# Reshaping a minibinder against a Chloroflexota nucleoside deaminase

The starting design is a 91-residue minibinder that lays its fourth helix across a nucleoside deaminase from Chloroflexota, with support from its second and third helices and its C-terminal loop. All structures and binding effects described here are model predictions, not experimental findings.

Target sequence: MTVEHDRFMRLALDEARLAEREGNAPVGCVIVRDGQVIARGHNLVYTTFDVTAHGETVALRNAGKAVGTVEFPGATLYTTFEPCSMCLSAMILARIGTLVLGGKNRPGGGRYSVESFMELNGWKSRLTVVSGVLQEQGETIFND

Starting binder: MFSVSDLSDDELEREMERYLRSDFDTKENVRRNYEWLRTLEAEDLKRLMRIAQRMLRNGVEPELEERVKRGMSRTLKVMRQYGVDEYDIQS

Predicted complex (target, then binder):
């Protein structure tokens, strides 16, 4: 379980490195279903001038194109850093079953967390959240 | 480093360029860069992004362009860790 999560999170970290080299926030994402990567994405905000082009939403858009559907039941989304409320809501709409995240917002760094937003919306039965997967790398990577 | 709030946009651009042309990517200087960025107010971080975008729009040589982009990514990472851009809408 954790070894498999590490494998896919490393692919998401590869995407984060691409975002970094492009001058975007260093956030990468992969979507996996049935043990296979069905899509990848990384932050494109400053290369496309699209405020919604986060790694998670880009990966979801790419999954839609690749699979030809708008919902992905049973899929796991790996992201290198804690998703914002927009991306979390997009995962719910897309019926992603599991979110695996690496880095997290700092304690006391704001009023938002995935946990608080899930609780506020009653989404705990809709989305399983696994945190701390390659957390140090998600928070500090992108340096040589 | 330098005081972002005390500089004009042109002065800030010159200081940013000088820093980016230095040994910007050594492990020690990357660590110092993040330490400094974490001391900045949200408006200063946003201003660094705006000036960096101005530099890219005006055109710079390819080597400096890559360094501007890496600097932008570092700034955005600090902004994300503090929740500056993505949490202002929800507050």
């Amino acid at each position: 379980m954790t070894v498999e999560h590490d494998r896919f999170m490393r692919l998401a970290l590869d995407e984060a490195r691409l975002a970094e080299r492009e001058g975007n926030a260093p956030v990468g994402c992969v979507i996996v279903r049935d043990g296979q990567v069905i899509a990848r994405g990384h932050n494109l905000v400053y290369t496309t001038f699209d405020v919604t082009a986060h790694g998670e939403t880009v990966a979801l858009r790419n999954a839609g194109k690749a699979v030809g559907t708008v919902e992905f039941p049973g899929a796991t989304l790996y992201t290198t850093f804690e998703p914002c409320s927009m991306c979390l809501s997009a995962m719910i709409l897309a019926r992603i079953g599991t979110l695996v995240l690496g880095g997290k917002n700092r304690p006391g760094g704001g009023r938002y967390s995935v946990e608080s937003f899930m609780e506020l919306n009653g989404w705990k039965s809709r989305l399983t959240v696994v945190s701390g997967v390659l957390q140090e790398q998600g928070e500090t990577i992108f340096n040589d | 480093m330098f005081s972002v709030s005390d500089l004009s946009d042109d002065e800030l651009e010159r200081e940013m360029e000088r820093y980016l042309r230095s040994d910007f990517d050594t492990k020690e200087n990357v660590r110092r860069n993040y330490e400094w960025l974490r001391t900045l107010e949200a408006e200063d971080l946003k201003r660094l992004m705006r000036i960096a975008q101005r530099m890219l729009r005006n055109g710079v040589e390819p080597e400096l362009e890559e360094r501007v982009k890496r600097g932008m990514s570092r700034t955005l990472k600090v902004m994300r860790q503090y929740g500056v851009d993505e949490y202002d809408i929800q507050s």

Along helix 4, the binder's Lys69, Ser73, Leu76 and Lys77 follow the target's Glu20–Pro26 stretch, while its Arg80 and Gln81 reach the target's Phe81. Met49 and Gln53 of helix 3 meet the target's Tyr46, and Val30 of helix 2 its Asn143. Each round modifies the running best, initially this design.

## Round 1: G83I and E86Y

Both positions lie in the binder's C-terminal loop, where Gly83 has no lasting target contact and Glu86 rests against the target's His54. With G83I and E86Y, the binder is predicted to hold the target less firmly. No reliable pose emerges. The loop may need glycine's flexibility or glutamate's charge, but the pair cannot be separated here.

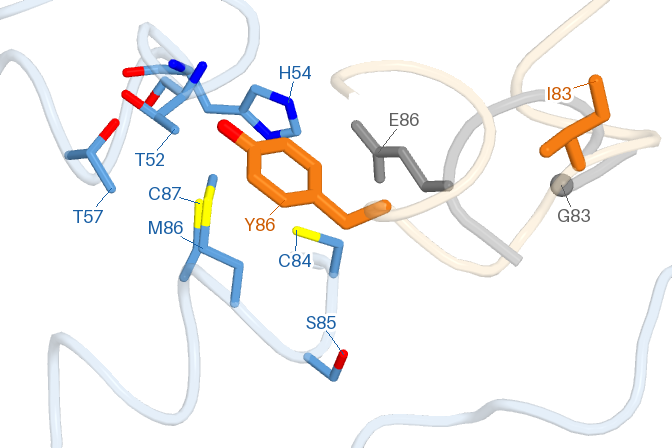
G83I and E86Y overlaid on the earlier pose near the target's His54 and Cys84, with old side chains gray, new ones orange and target residues blue. Each close-up shows one of several predicted models, with close polar atoms joined by dashes; the description keeps to bonds found in a majority of the models.

## Round 2: E86K

E86K alone reverses the charge facing the target's His54. The predicted outcome is a decline in binding. The binder shifts, and Lys86 finds no steady partner. Since neither tyrosine nor lysine has helped here, an acid may be the better neighbor for this histidine.

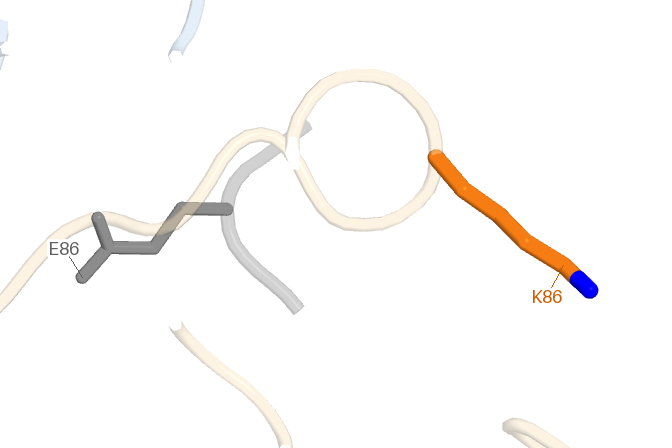
E86K, with the old binder overlaid on the new pose and no target residue near enough to draw.

## Round 3: L76D

Leu76, on helix 4, lies against the target's Asn24, Ala25 and Tyr46. The binder with L76D is predicted to be comparable to the running best. In an altered pose, Asp76 loses Asn24, keeps the other neighbors and hydrogen-bonds to Tyr46, which may repay the loss of nonpolar surface.

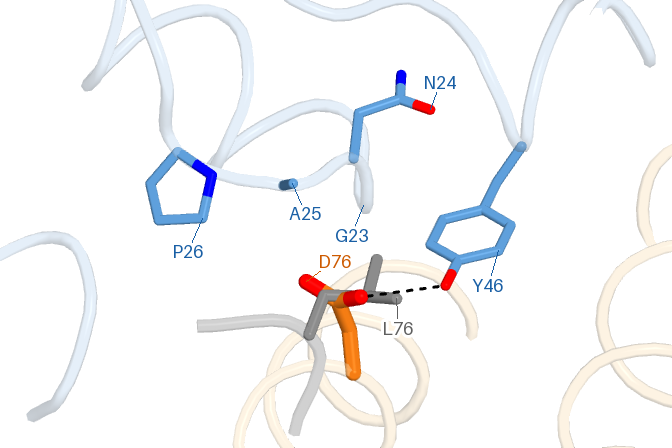
L76D beside the target's Asn24, Ala25 and Tyr46.

## Round 4: L76W

L76W puts a large ring in place of the same leucine. There is reason to expect binding that is neither stronger nor weaker. Trp76 trades the target's Asn24 for Pro26 and Phe142, and as the binder moves, its Glu86 hydrogen-bonds to the target's Tyr46. The site apparently accommodates bulk without rewarding it.

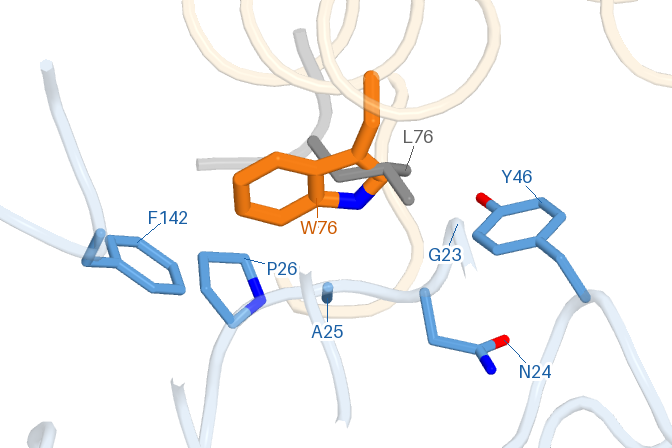
L76W among the target's Ala25, Pro26, Tyr46 and Phe142.

## Round 5: K69D and M72I

On helix 4, Lys69 lies along the target's Glu22 and Gly23, while Met72 grazes its Gly23 and Tyr46. K69D and M72I together shift predicted binding sharply for the worse, leaving no dependable pose. Aspartate could be repelled by the target's Glu20 and Glu22, and β-branched isoleucine could fit the helix poorly; either may be responsible.

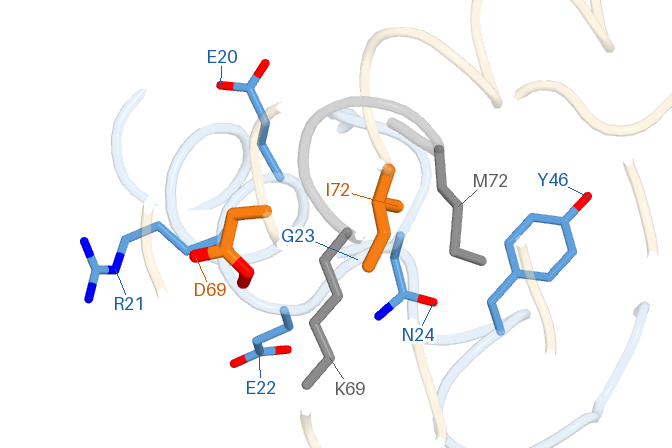
K69D and M72I near the target's Glu20–Asn24 stretch and Tyr46.

## Round 6: R38W

Arg38, on helix 2, makes no steady contact with the target. With R38W, the modelled binder holds on just as firmly. Trp38 reaches the target's Arg106, and in the shifted pose the binder's Lys77 hydrogen-bonds to the backbone of the target's Glu139, while its Arg80 meets the target's Val27. These additions bring no evident gain, so the arginine stays.

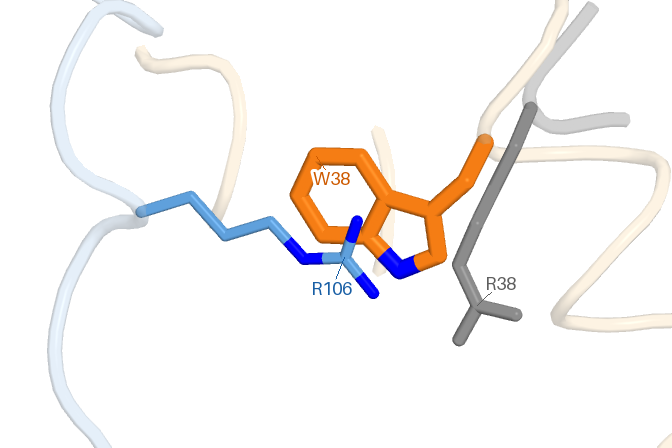
R38W with the target's Arg106.

## Round 7: Q53Y

Q53Y replaces the helix 3 glutamine that leans on the target's Tyr46. The computed outcome is weaker binding, and the binder can no longer be placed with confidence. A rigid ring may be too bulky where the slimmer glutamine fits.

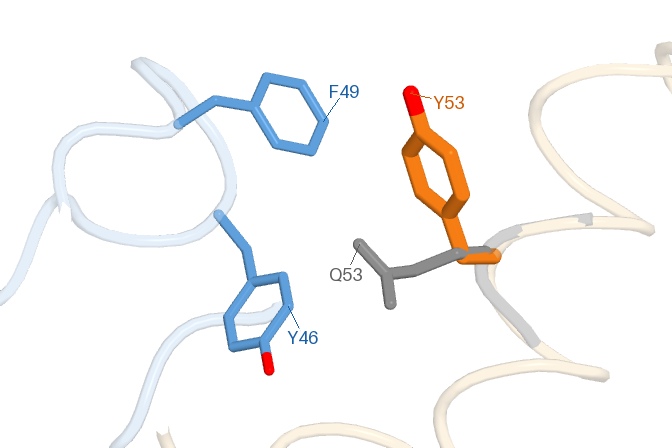
Q53Y near the target's Tyr46 and Phe49.

## Round 8: R80I

Arg80, on helix 4, contacts the target's Phe81 and hydrogen-bonds to the backbone of its Glu82. The binder with R80I is predicted to be stronger and becomes the running best. Ile80 only brushes the target's Ala25, Val27 and Asn105, but the binder resettles, and its Lys77 hydrogen-bonds to the backbone of the target's Glu139. The benefit probably comes from removing a long, charged side chain from largely nonpolar surroundings.

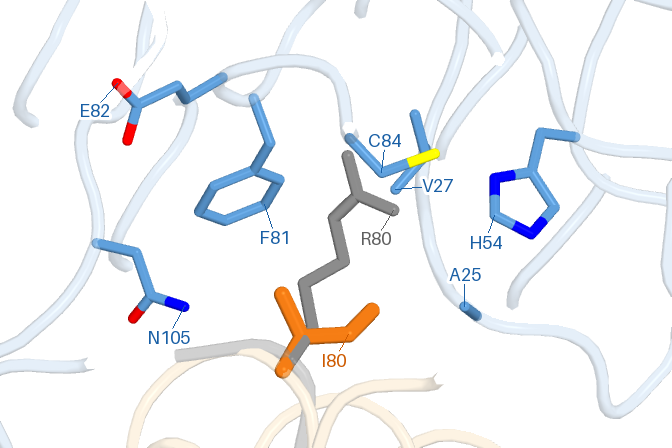
R80I among the target's Ala25, Val27, Phe81, Glu82 and Asn105.

## Round 9: D88F

Asp88 sits in the binder's C-terminal loop without a regular target partner. D88F is expected to make binding neither stronger nor weaker. Phe88 finds no partner either, so its nonpolar ring presumably has nothing to bury against.

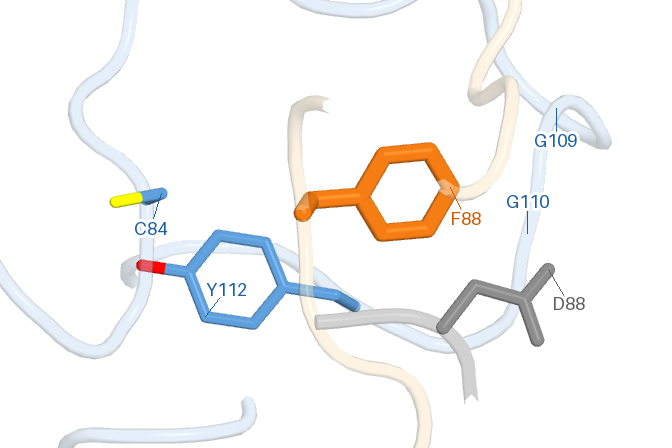
D88F near the target's Cys84, Gly109, Gly110 and Tyr112, with the old binder overlaid on the new pose.

## Round 10: K77Y

Lys77, on helix 4, now touches the target's Pro26, Glu139 and Phe142 and hydrogen-bonds to the Glu139 backbone. K77Y shifts predicted binding favorably and is carried forward alongside R80I. In an adjusted pose, Tyr77 contacts the target's Pro26, Phe81 and Glu139 and hydrogen-bonds to the Gly138 backbone, while the binder's Val30 returns to the target's Asn143. Tyrosine seems well matched, offering a broad ring to nonpolar neighbors while still supplying a hydrogen bond.

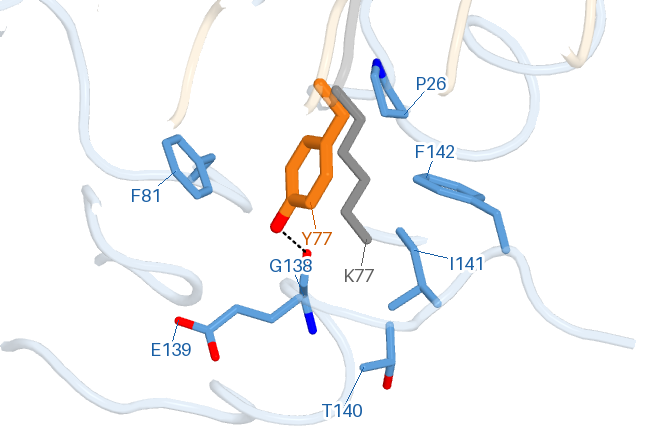
K77Y with the target's Pro26, Phe81 and Gly138–Phe142 stretch.

## Round 11: S73K

Ser73, on helix 4, sits against the target's Glu20 and hydrogen-bonds to the backbone of its Asn24. With S73K, the binder is predicted to hold the target far less firmly, and no credible pose remains. The nearby acid might seem to invite lysine, but the serine hydroxyl is lost, and there is probably too little room for a long side chain.

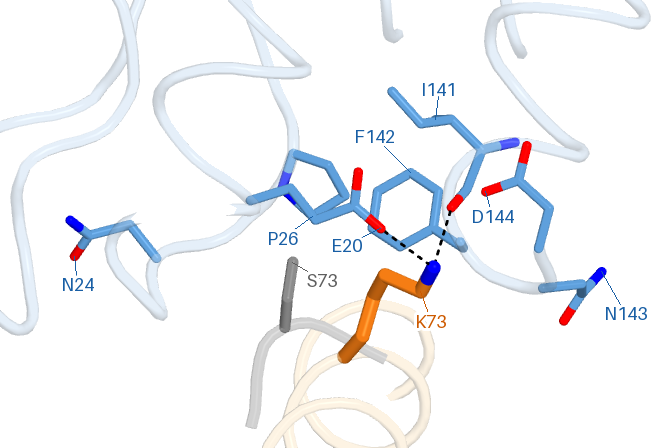
S73K near the target's Glu20, Asn24, Pro26 and Phe142.

## Round 12: Y82K

The binder's Tyr82, on helix 4, rests on and hydrogen-bonds to the target's Arg106, and shares a backbone hydrogen bond with its Gly110. The predicted outcome of Y82K is essentially no change. Lys82 merely skims the target's Asn105, Gly108 and Gly109. As the pose moves, the binder's Gln81 loses the target's Phe81 and Arg106, while its Tyr77 gains the target's Phe142. This edge of the interface appears adaptable.

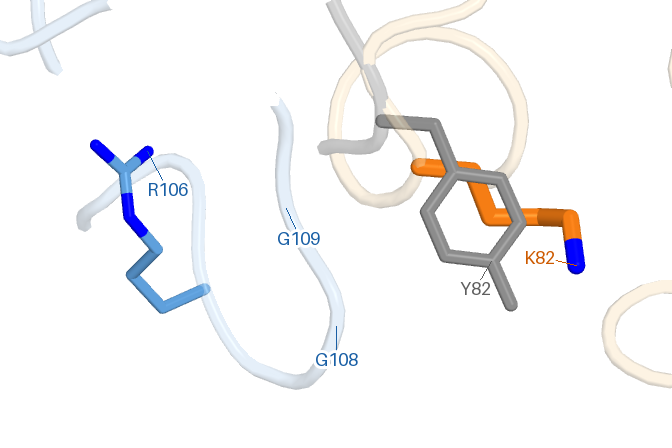
Y82K beside the target's Arg106, Gly108 and Gly109.

## Round 13: L76M

Leu76 still lies against the target's Asn24, Ala25 and Tyr46. The binder with L76M is predicted to be weaker than the running best. Met76 keeps the same neighbors. Elsewhere, the binder's Val30, Arg74 and Tyr77 gain the target's Phe142, while Val30 loses the target's Asn143 and Met72 its Gly23. These contacts do not explain the decline, particularly as aspartate and tryptophan are tolerated here in the starting design.

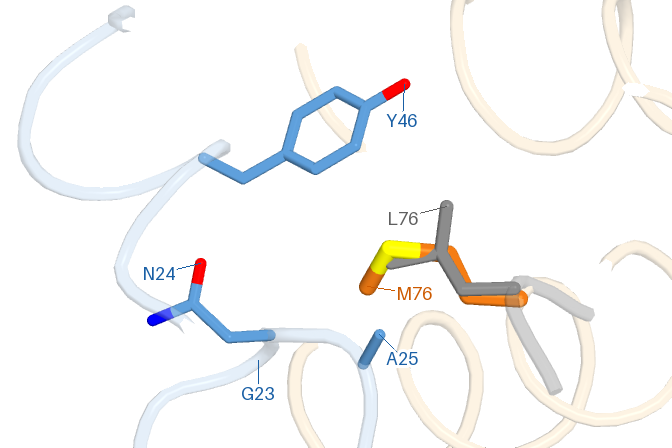
L76M against the target's Gly23, Asn24, Ala25 and Tyr46.

## Round 14: L76M and Y82K

This round replaces both Leu76, beside the target's Asn24, Ala25 and Tyr46, and Tyr82, at its Arg106 and Gly110. There is reason to expect weaker binding. Met76 retains leucine's neighbors, but Lys82 has no steady contact. In the shifted pose, the binder's Glu86 gains a salt bridge to the target's Arg106, while its Gln81 loses a backbone hydrogen bond to that arginine. Given the single replacements, L76M is the likelier cause.

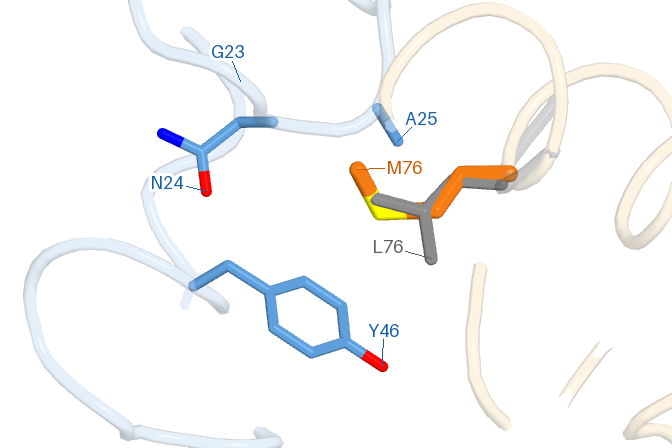
L76M, from the double replacement, with the target's Gly23, Asn24, Ala25 and Tyr46.

## Round 15: Q53R and R70P

Gln53 leans on the target's Tyr46, and Arg70, on helix 4, lightly touches its Glu20. Q53R and R70P together shift predicted binding very unfavorably, with no trustworthy pose. Proline lacks the amide hydrogen that a helix needs and could distort the main binding helix. However, position 53 has already proved sensitive to a larger residue, so both remain suspect.

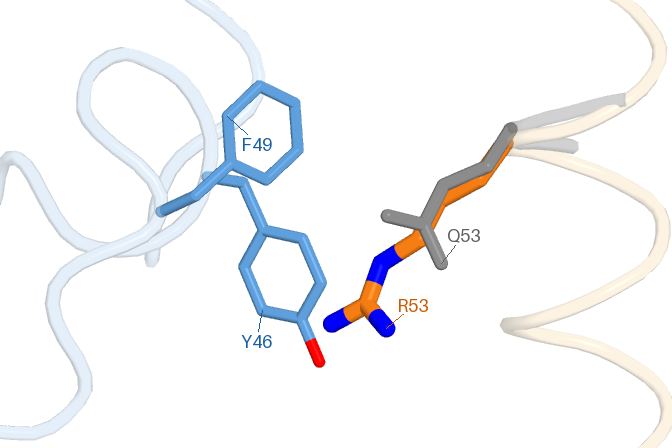
Q53R overlaid on the earlier pose near the target's Tyr46 and Phe49.

## Round 16: Y34L and I80M

Tyr34, on helix 2, has no steady target contact, while Ile80 by now rests on the target's Phe81. With Y34L and I80M, the binder is predicted to hold the target more firmly, and both replacements join the running best.

Leu34 settles against the target's Glu139 and Phe142, and Met80 spans its Val27 and Phe81. The binder's Val30 moves from the target's Asn143 to Phe142, which its Arg74 also reaches, and its Arg38 forms a salt bridge with the target's Glu139. The binder's Tyr77 gives up its hydrogen bond to the target's Gly138. Leucine may let helix 2 seat more closely, and flexible methionine may fill its nonpolar site better, but neither can be credited alone.

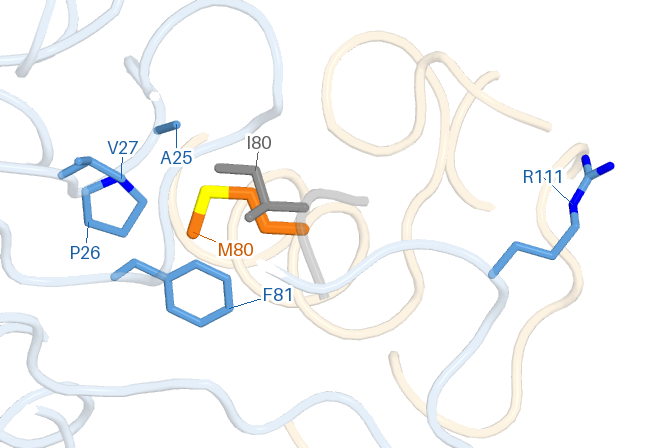
I80M among the target's Ala25, Pro26, Val27, Phe81 and Arg111.

## Round 17: R70Q

The binder's Arg70 now forms a salt bridge with the target's Glu20 and hydrogen-bonds to its Phe142 backbone, despite the like charge of the target's Arg21 nearby. The predicted outcome of R70Q is a decline. Gln70 hardly reaches Glu20, and the salt bridge from the binder's Arg38 to the target's Glu139 also disappears. Glutamine probably lacks both the length and the charge for this site.

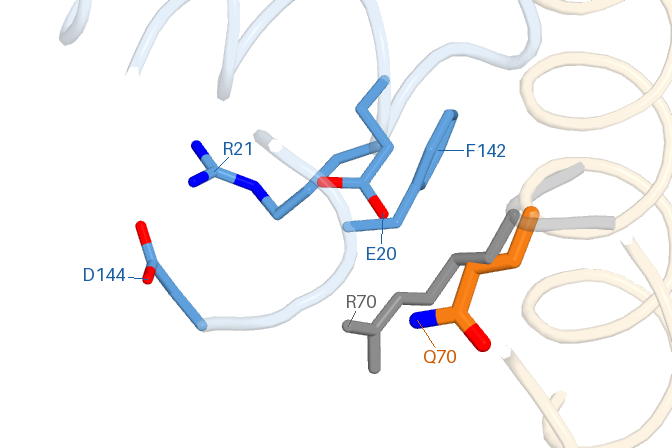
R70Q near the target's Glu20, Arg21, Phe142 and Asp144.

## The resulting design

The overall best is the round 16 design, which differs from the start by Y34L, K77Y and R80M. It has a confidently modelled interface and is predicted to bind far better than the starting design.

Final binder: MFSVSDLSDDELEREMERYLRSDFDTKENVRRNLEWLRTLEAEDLKRLMRIAQRMLRNGVEPELEERVKRGMSRTLYVMMQYGVDEYDIQS

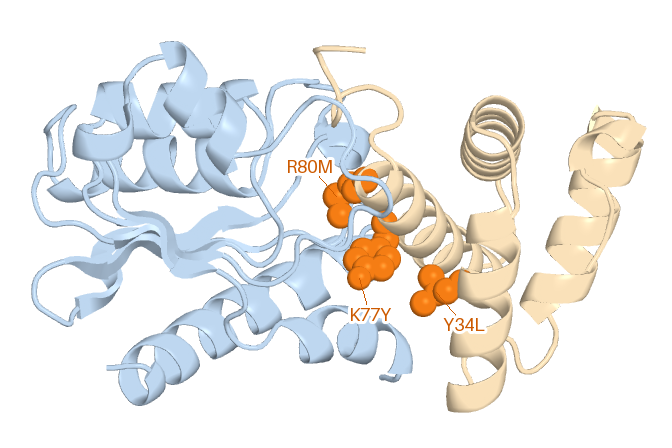
The whole final complex, with the target pale blue, the binder pale orange and side chains that differ from the start as orange spheres.

## What this target wants from a binder

The predictions favor an interface carried by helix 4, with polar anchors at one end and nonpolar packing toward the other. Arginine at binder position 70 pairs with the target's Glu20, and a small serine at 73 hydrogen-bonds to its Asn24 backbone. Tyrosine at 77 covers the target's Pro26 and Phe142 while hydrogen-bonding to Glu139, and an uncharged, nonpolar residue at 80 suits its Val27 and Phe81. Leucine at 76 and glutamine at 53 are worth keeping against the target's Tyr46. In the favored design, helix 2 adds Val30 and Leu34 against the target's Phe142 and Arg38 opposite its Glu139.

The predictions argue most strongly against lysine at binder position 73, and also against tyrosine at 53, glutamine at 70, methionine at 76 and lysine at 86. An acid at 69 and proline at 70 are chemically suspect, though each appears only alongside another replacement. Extra aromatic bulk at 38, 76 or 88 brings no predicted benefit.